Scientist: The target is an HD domain-containing protein from Paenibacillus: MGIHTYFQSLTDLERIIRCPGKFRQLREGKDDSVEGKILEVADKLDQIYEAFTELQLGNTEKEFVVMYRNALIKIKGIKLHCVDYFLQHILPDIVNEGSRSPIDIEKITNEALAS

The starting antibody Fv, numbered sequentially along each chain, is: VH: QVQLVQSGAEVKKPGSSVKVSCKASGYTLKTYALHWVRQAPGQGLEWIGYIYALVDRQEYNQKFKDKATITADESTNTAYMELSSLRSEDTAVYYCARVKKALAYWGQGTLVTVSS VL: DIQMTQSPSTLSASVGDRVTITCSASSSVFNVHWYQQKPGKAPKLLIYTTSKLFSGVPARFSGSGSGTEFTLTISSLQPDDFATYYCHQVFYYPTTFGQGTKVEVK

In silico complex, binder last:
């Protein structure tokens, strides 16, 4: 469907993430370093994908809404070019073309990004 | 229909400032990134910076960091770019452009001419 | 800064010709976008993400490449295609355009 088309874009984004940071293993990880931020971005993108898939299918379970919202809030605060690219070029297109859902995903997304 | 309408041409003296507007219609300006690009007469395109108001992010080309200030006004659905301390080399057409995949929607451009 | 160098700077062609424009990056970039600009007009998006055709753009336009080398191809040049073309990288700040390729009547 439309959601699978946009995950080719996420694969491209993961390639982009790897280029600027070089490698996770070159640092201690789990800190405010560029490598630690890249790991956090990857984790949040996975959470966004998982939760969005459930919300797109109409699953209204509170934990998926919370997971989606919290991951967006967290990734928005990470100052990396790959996040800029995701927010500008990937997320809006996914949300706009995912409007088949009975859940107003656009509203949830915009509220999370505004918080 | 998405449309960006910019303010009219300006003639300015060196040392002054100018504020170019970019009014959006057909969408809510803050929900997409908006970029500014300039083109000096007979030359190519040069990126100035962007604002993405919904997510509270903006970036500038370092060349323009002390020259350009990009803002957005949600209540009027209008973005602005102010250029300060104008010099003759700032003479250019200034474009605003909105992202959809890439820079898909462009304003008509605003010619800023700086001459004594 | 990533320098994007287009080749050729000017290209003379006839209607019906196959036209190829290249864009070379000073360091590896992931993708480029291609724009068409006519005199006195704003740029128009043609190709995004190296090879994807933007809505409403004729199928005679195509793009390819990776790393440092990218191409825009017009399979059969039409009168409407005489214009200046720009590539653009957006993955490193500042985002940078190529210097442009003018396609003109032979």
């Amino acid at each position: 469907m439309g959601i699978h088309t946009y995950f080719q874009s996420l694969t491209d984004l993961e390639r982009i993430i790897r280029c600027p940071g070089k490698f996770r293993q070159l640092r201690e990880g789990k800190d405010d370093s560029v490598e630690g931020k890249i790991l956090e971005v990857a984790d949040k993108l996975d959470q966004i994908y998982e939760a969005f898939t459930e919300l797109q299918l109409g699953n209204t379970e509170k934990e998926f809404v919370v997971m989606y919202r919290n991951a967006l809030i967290k990734i928005k605060g990470i100052k990396l070019h790959c996040v800029d690219y995701f927010l500008q070029h990937i997320l809006p297109d996914i949300v706009n073309e995912g409007s088949r859902s009975p859940i107003d995903i656009e509203k949830i997304t915009n509220e999370a990004l505004a918080s | 229909q998405v449309q960006l309408v910019q303010s009219g041409a300006e003639v300015k003296k060196p040392g002054s400032s100018v504020k170019v507007s970019c009014k959006a219609s057909g969408y809510t300006l803050k929900t997409y990134a908006l970029h500014w690009v300039r083109q000096a007469p007979g030359q190519g395109l040069e990126w100035i910076g962007y604002i993405y108001a919904l997510v509270d992010r903006q970036e500038y080309n370092q060349k323009f960091k002390d020259k350009a200030t990009i803002t957005a006004d949600e209540s009027t659905n209008t973005a602005y770019m102010e250029l300060s301390s104008l010099r003759s080399e700032d003479t250019a057409v200034y474009y605003c452009a909105r992202v959809k995949k890439a820079l898909a929607y462009w304003g008509q451009g605003t010619l800023v001419t700086v001459s004594s | 800064d990533i320098q994007m160098t287009q080749s050729p700077s000017t290209l003379s062609a006839s209607v019906g010709d196959r036209v190829t424009i290249t864009c070379s990056a000073s360091s590896s970039v992931f993708n480029v976008h291609w724009y068409q600009q006519k005199p006195g007009k704003a740029p128009k998006l043609l190709i995004y993400t190296t090879s994807k055709l933007f809505s409403g753009v004729p199928a005679r336009f195509s793009g390819s490449g990776s790393g440092t080398e990218f191409t825009l191809t017009i399979s059969s040049l039409q009168p409407d295609d005489f214009a200046t073309y720009y590539c653009h990288q957006v993955f490193y700040y500042p985002t940078t355009f190529g210097q442009g390729t003018k396609v003109e009547v032979k």

All structures and effects here are predictions, and none rests on a binding measurement.

What happens with heavy-chain Y50N?

Colleague: Y50, in CDR-H2, hydrogen-bonds to the target's D84 and lies against its Q88. The mutation is computed to be unfavorable. Asparagine keeps no steady contact with the target, and the antibody adopts a different pose. It is probably too short to replace the ring. The starting design remains the current lead.

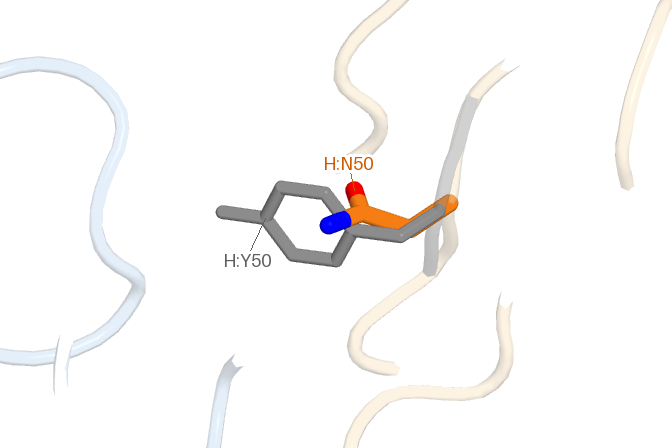
Heavy-chain Y50N, with the old binder laid onto the new pose; close-ups show old side chains in gray, new ones in orange and any nearby target residues in blue. These views use one predicted model apiece and draw its polar contacts as dashes; some don't hold up in repeat predictions, and the text doesn't count them.

Scientist: What about heavy-chain T31L?

Colleague: T31, in CDR-H1, has no steady contact with the target. The mutant comes out ahead in the prediction and becomes the current lead. Leucine just grazes the target's N110, while heavy-chain L54 loses its contact there. Light-chain F91 also gains a backbone hydrogen bond to the target's H81. The gain may reflect a small resettling of the interface, since leucine itself touches so little.

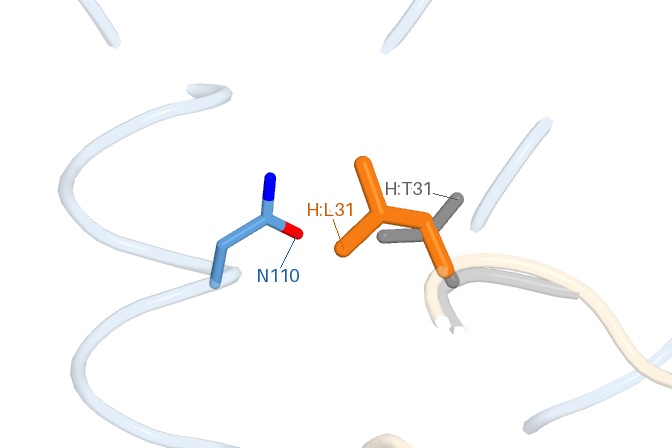
Heavy-chain T31L beside the target's N110.

Scientist: Suppose heavy-chain Y50W, Y52I and V55A are combined with light-chain Y93S?

Colleague: Heavy-chain Y50 engages the target's D84 and Q88, Y52 rests on its L87 and Q88, and V55 meets its L87 and L113. Light-chain Y93 lies against the target's H81 and D84 and hydrogen-bonds to both. This combination is predicted to diminish binding greatly, and it is dropped. No reliable pose emerges. Shrinking several contact residues at once may remove too much support, but no single mutation can be blamed.

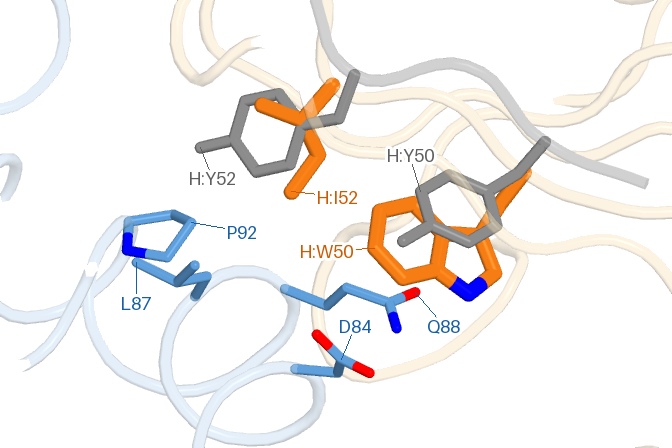
Heavy-chain Y52I and Y50W with the target's D84, L87, Q88 and P92.

Scientist: How does heavy-chain R57W fare?

Colleague: R57, in CDR-H2, forms a salt bridge with the target's D84, hydrogen-bonds to the backbone of its K76 and I78, and leans on its V83 and L87. In the prediction, tryptophan comes out far behind the current lead. The complex cannot be placed with confidence. A rigid, neutral ring presumably cannot replace a flexible cation that reaches both a carboxylate and backbone carbonyls.

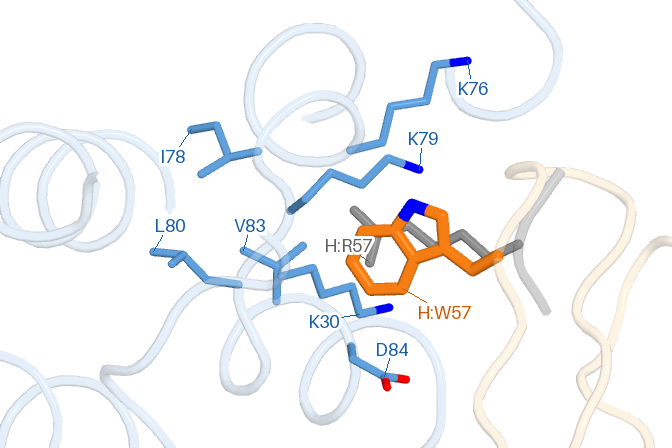
Heavy-chain R57W with the target's K76, I78, V83, D84 and neighboring residues.

Scientist: And heavy-chain Y52R?

Colleague: The ring of Y52, also in CDR-H2, covers the target's L87 and Q88. Arginine is computed to be highly unfavorable, so tyrosine stays. There is no trustworthy pose to inspect, but a flexible, charged side chain is likely a poor substitute for a flat ring on this uncharged patch.

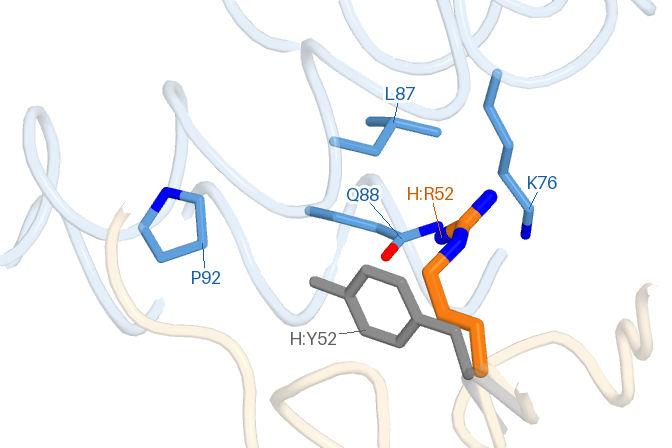
Heavy-chain Y52R laid onto the earlier design's pose, with the target's K76, L87, Q88 and P92.

Scientist: What does heavy-chain V55Y do?

Colleague: V55 sits in CDR-H2 against the target's L87 and L113. The prediction puts this mutant far behind, and it is set aside. The antibody takes a different pose, in which tyrosine only brushes the target's P102 and I103. The space by those leucines probably suits a compact hydrophobic side chain and cannot hold a large ring.

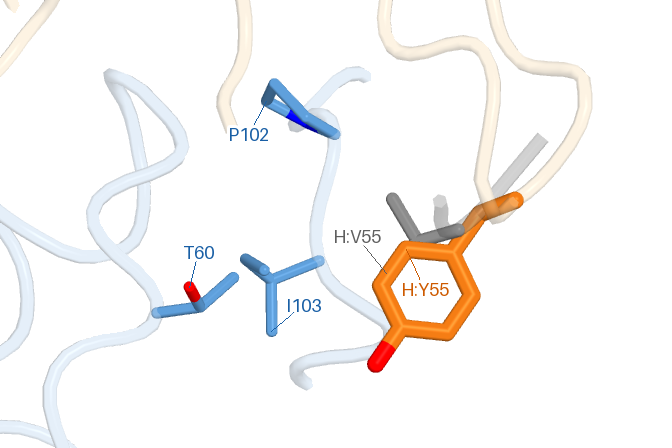
Heavy-chain V55Y with the target's T60, P102 and I103, the old binder laid onto the new pose.

Scientist: Back in CDR-H1, what about heavy-chain L31W?

Colleague: L31 makes only a glancing contact with the target's N110. Tryptophan is predicted to diminish binding sharply, so leucine is kept. The mutant has no dependable pose. Since leucine improves on threonine, this edge position may have room for a medium side chain but not for a bulky indole.

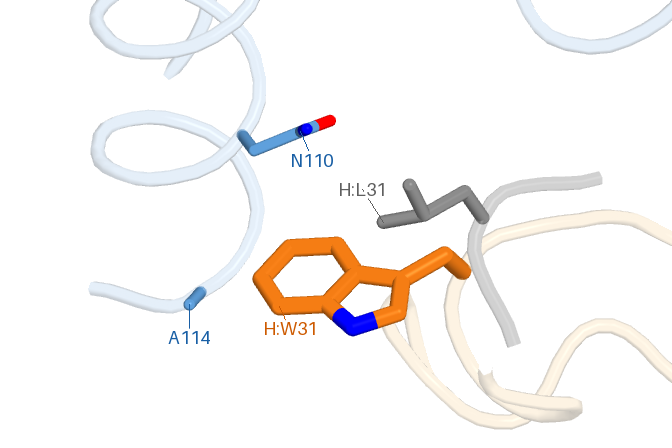
Heavy-chain L31W near the target's N110 and A114.

Scientist: How about heavy-chain R57Y and A102D together with light-chain T49A and F91L?

Colleague: Heavy-chain R57 has its salt bridge to the target's D84 and its bonds to the target backbone, while A102 in CDR-H3 skims the target's H89. Light-chain T49 in CDR-L2 has no steady partner. Light-chain F91 in CDR-L3 rests on the target's I16 and Y85, and its backbone bonds to the target's H81.

The set is computed to be strongly unfavorable, and none of it carries forward. The pose is too uncertain to read. Losing the charge at heavy-chain 57 is a plausible cause, given R57W, but the other mutations could also contribute.

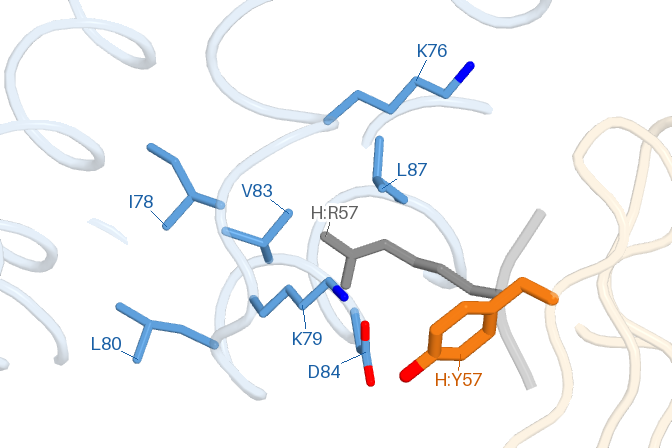
Heavy-chain R57Y laid onto the earlier design's pose, with target residues including K76, I78, D84 and L87.

Scientist: What comes of light-chain V90P?

Colleague: V90, in CDR-L3, contacts the target's Y85 and makes a backbone hydrogen bond to its H81. Proline is predicted to boost binding, and this mutant becomes the current lead. P90 still lies against Y85 but loses the hydrogen bond, while neighboring light-chain F91 gains contact with the target's C82. Proline restricts the backbone, so it may hold the loop in a shape that presents F91 well.

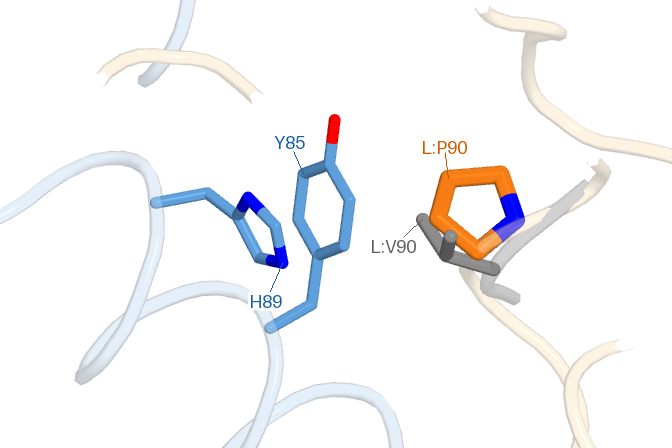
Light-chain V90P with the target's Y85 and H89.

Scientist: Does heavy-chain K101H change anything?

Colleague: K101, in CDR-H3, forms a salt bridge with the target's D93 and a backbone hydrogen bond to its H89. The mutant comes out about level in the prediction, so the current lead is unchanged. Histidine keeps the backbone bond and hydrogen-bonds to D93. A polar partner for that aspartate seems sufficient, even without a full charge.

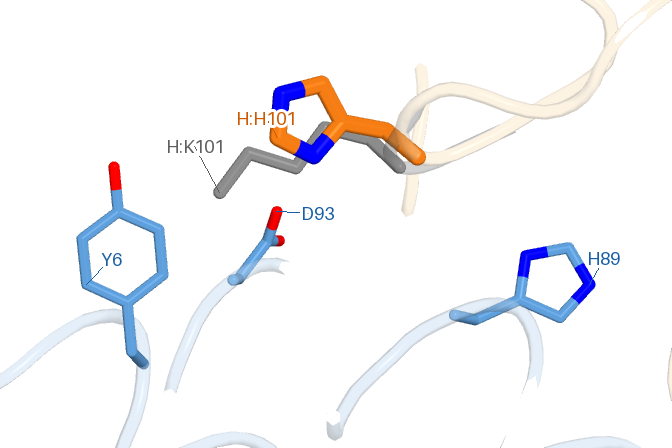
Heavy-chain K101H with the target's Y6, H89 and D93.

Scientist: What if the mutation is heavy-chain Y52L?

Colleague: In the current lead, Y52 covers the target's L87 and Q88 and also hydrogen-bonds to the L87 backbone. Leucine is computed to be very unfavorable and is not kept. It scarcely reaches L87, and heavy-chain V55 loses contact with that residue too. Light-chain Y93 gains a hydrogen bond to the target's Q88, apparently without compensating. Taken with Y52R, this suggests that the site needs tyrosine's broad ring, and perhaps its hydroxyl, beyond simple hydrophobicity.

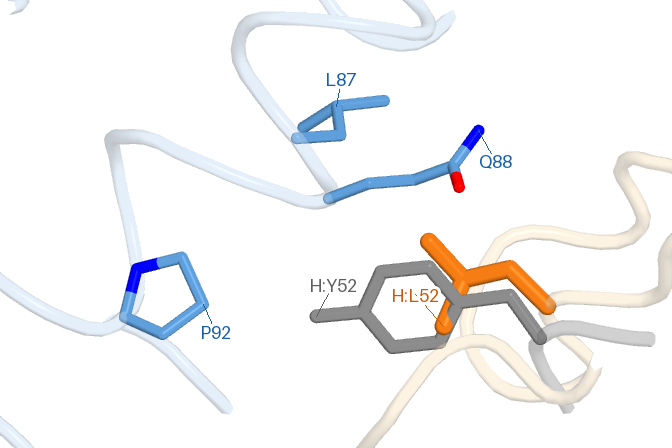
Heavy-chain Y52L with the target's L87, Q88 and P92.

Scientist: And heavy-chain H35L?

Colleague: H35, in CDR-H1, hydrogen-bonds to the target's Q88. Predicted binding is essentially unchanged, and histidine stays. Leucine only grazes Q88, but other heavy-chain residues add contacts: V99 with the target's Q88, Y50 with its D84, and R57 with its L80 backbone. Heavy-chain E59 also no longer sits near the like charge of D84. These adjustments may offset the lost bond.

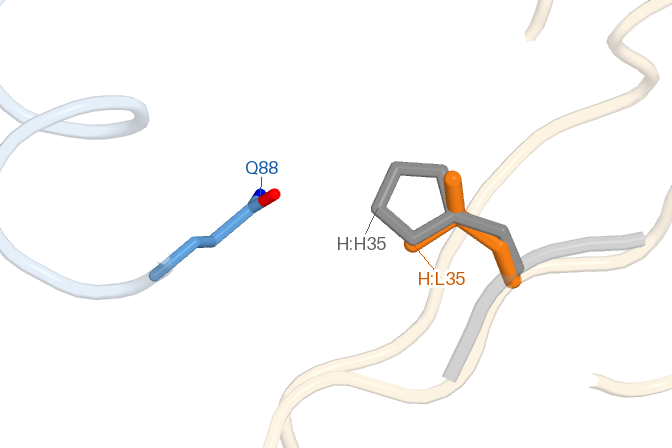
Heavy-chain H35L beside the target's Q88.

Scientist: Where does heavy-chain R57M land?

Colleague: R57 still pairs with the target's D84, bonds to its K76 and I78 backbone and touches its V83 and L87, though it also lies near the positive K79. Methionine lands far behind in the prediction and is dropped. It touches D84 and L87 but makes none of the polar interactions, and the pose shifts. Heavy-chain Y52 loses its hydrogen bond to L87, heavy-chain V55 slips off L87, and light-chain F91 leaves the target's L13. Length and flexibility seem inadequate without a positive, hydrogen-bonding tip.

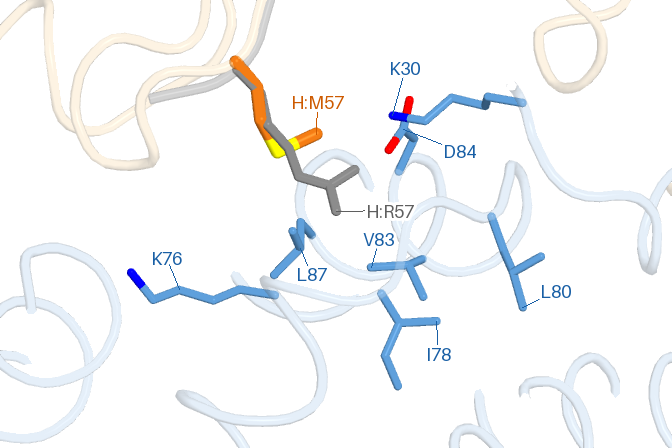
Heavy-chain R57M with target residues including K76, I78, V83, D84 and L87.

Scientist: What about light-chain S28T?

Colleague: S28, in CDR-L1, has no steady contact with the target. The mutation is computed to be neutral, leaving the current lead in place. Threonine makes a faint contact with the target's K22, probably too peripheral to matter.

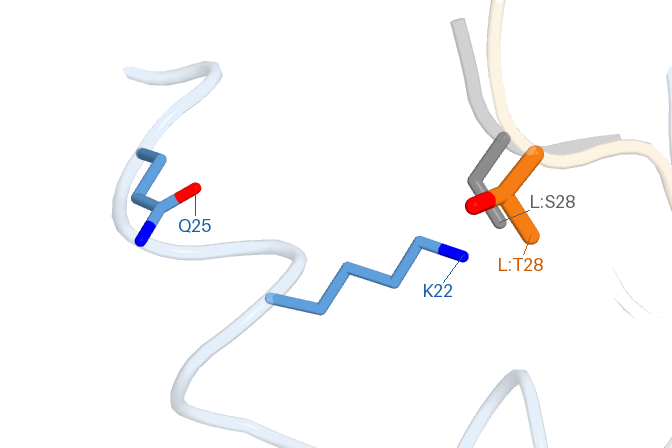
Light-chain S28T near the target's K22 and Q25.

Scientist: What happens when heavy-chain Y50W, R57K, K101H and A104G go in together?

Colleague: Y50 hydrogen-bonds to the target's D84 and touches its Q88. R57 links the target's D84 with its K76 and I78 backbone, and K101 engages its H89 and D93. A104, in CDR-H3, has no steady target contact. This mutant is computed to be favorable, and the whole set enters the current lead.

W50 gives up the hydrogen bond but lies against both D84 and Q88. K57 preserves the salt bridge and the backbone bonds, touches K76 and L87, and is no longer close to the target's K79. H101 bonds to H89 and D93, while G104 stays out of contact. Elsewhere in the heavy chain, L54 regains the target's N110, Y52 loses its bond to the L87 backbone, and V55 loses contact with L87.

Scientist: Can any one mutation take the credit?

Colleague: No. K101H is neutral alone, and the others are not isolated. Lysine probably fits because it retains the charge that tryptophan, tyrosine and methionine lack at heavy-chain 57. Y50W also appears in an earlier unfavorable combination, so its value may depend on keeping the neighboring contacts.

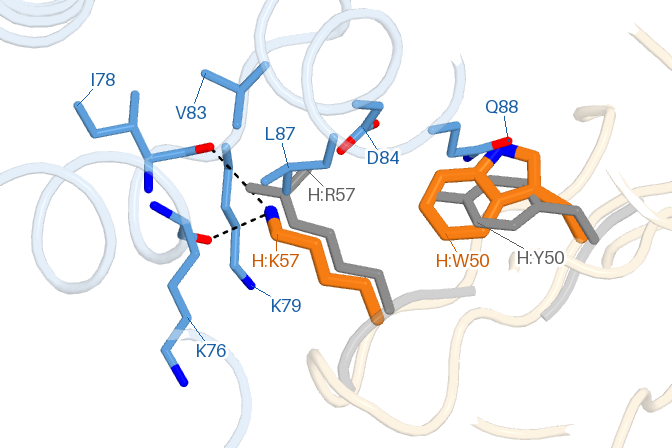
Heavy-chain R57K and Y50W with target residues including K76, I78, D84, L87 and Q88.

Scientist: How does light-chain S27T do?

Colleague: S27, in CDR-L1, lightly touches the target's Q25. The prediction shows a tie with the current lead, so serine remains. Threonine forms a hydrogen bond to Q25, but such a bond at the rim may do little more than replace one to water.

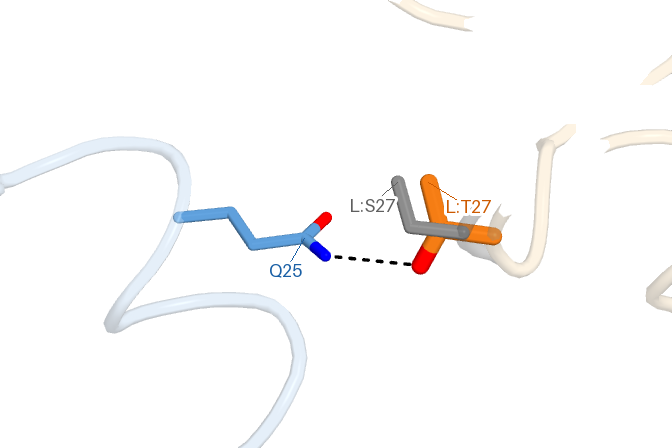
Light-chain S27T beside the target's Q25.

Scientist: And heavy-chain A102S?

Colleague: A102 just reaches the target's H89. Serine is predicted to leave binding about the same and is not adopted. It makes the same faint contact, and its hydroxyl seems to find no partner on the target.

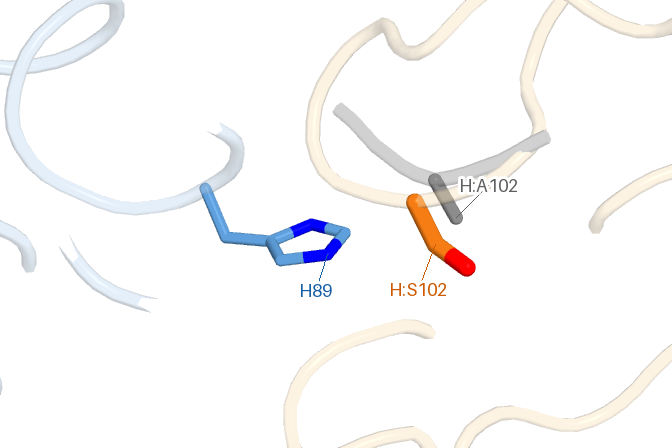
Heavy-chain A102S beside the target's H89.

Scientist: What is the effect of light-chain Y93L?

Colleague: Y93, in CDR-L3, rests against the target's H81 and D84 and hydrogen-bonds to D84. Leucine is predicted to diminish binding severely, so tyrosine stays. The antibody adopts another pose, with L93 touching the target's R100 and making a backbone hydrogen bond to its E97. The ring and hydroxyl together probably help hold the light chain at its original site.

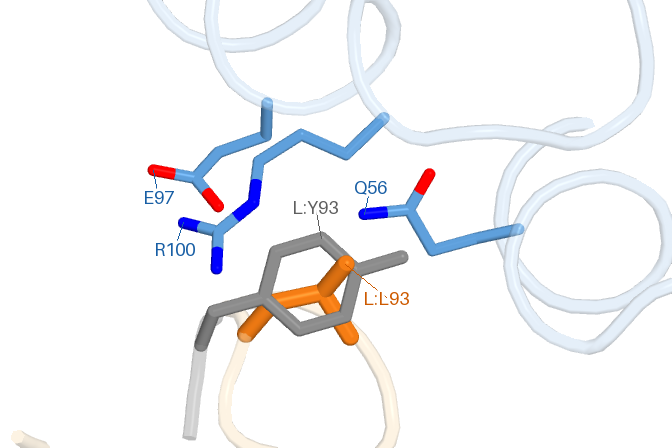
Light-chain Y93L with the target's Q56, E97 and R100, the old binder laid onto the new pose.

Scientist: Which design is best overall?

Colleague: The one with heavy-chain T31L, Y50W, R57K, K101H and A104G plus light-chain V90P. It comes out far ahead of the start in the prediction, with a confidently modelled interface.

Its sequence is: VH: QVQLVQSGAEVKKPGSSVKVSCKASGYTLKLYALHWVRQAPGQGLEWIGWIYALVDKQEYNQKFKDKATITADESTNTAYMELSSLRSEDTAVYYCARVKHALGYWGQGTLVTVSS VL: DIQMTQSPSTLSASVGDRVTITCSASSSVFNVHWYQQKPGKAPKLLIYTTSKLFSGVPARFSGSGSGTEFTLTISSLQPDDFATYYCHQPFYYPTTFGQGTKVEVK

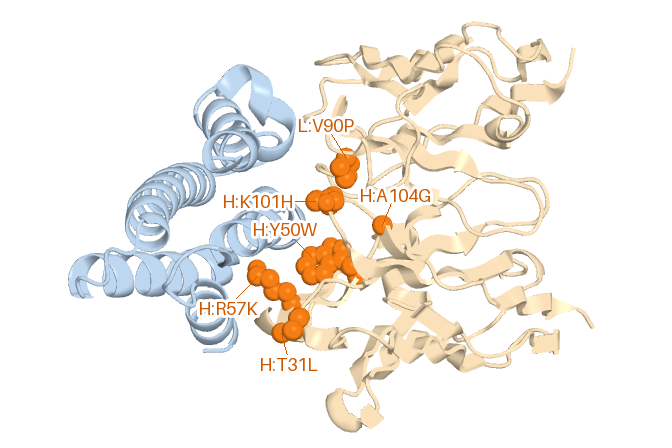
The whole final complex, with the target pale blue, the binder pale orange and side chains that differ from the start as orange spheres.

Scientist: So what does this target want from a binder?

Colleague: The predictions favor a binder centered on the target's helical stretch from H81 to D93, especially D84, L87 and Q88. They favor lysine or arginine at heavy-chain 57, reaching the target's D84 and its K76 and I78 backbone. Around that, they favor a large aromatic at heavy-chain 50 and tyrosines at heavy-chain 52 and light-chain 93.

Compact hydrophobic residues suit heavy-chain 55, by the target's L113, and heavy-chain 31, at the edge. Lysine or histidine at heavy-chain 101 serves the target's D93. Proline is favored at light-chain 90, and the light-chain phenylalanines F30 and F91 cover the target's L13 and Y85 in the final model.

The predictions argue against removing the charge at heavy-chain 57, trading the central aromatics for smaller or charged residues, and putting large rings at heavy-chain 31 or 55. Small polar swaps at the rim make little computed difference.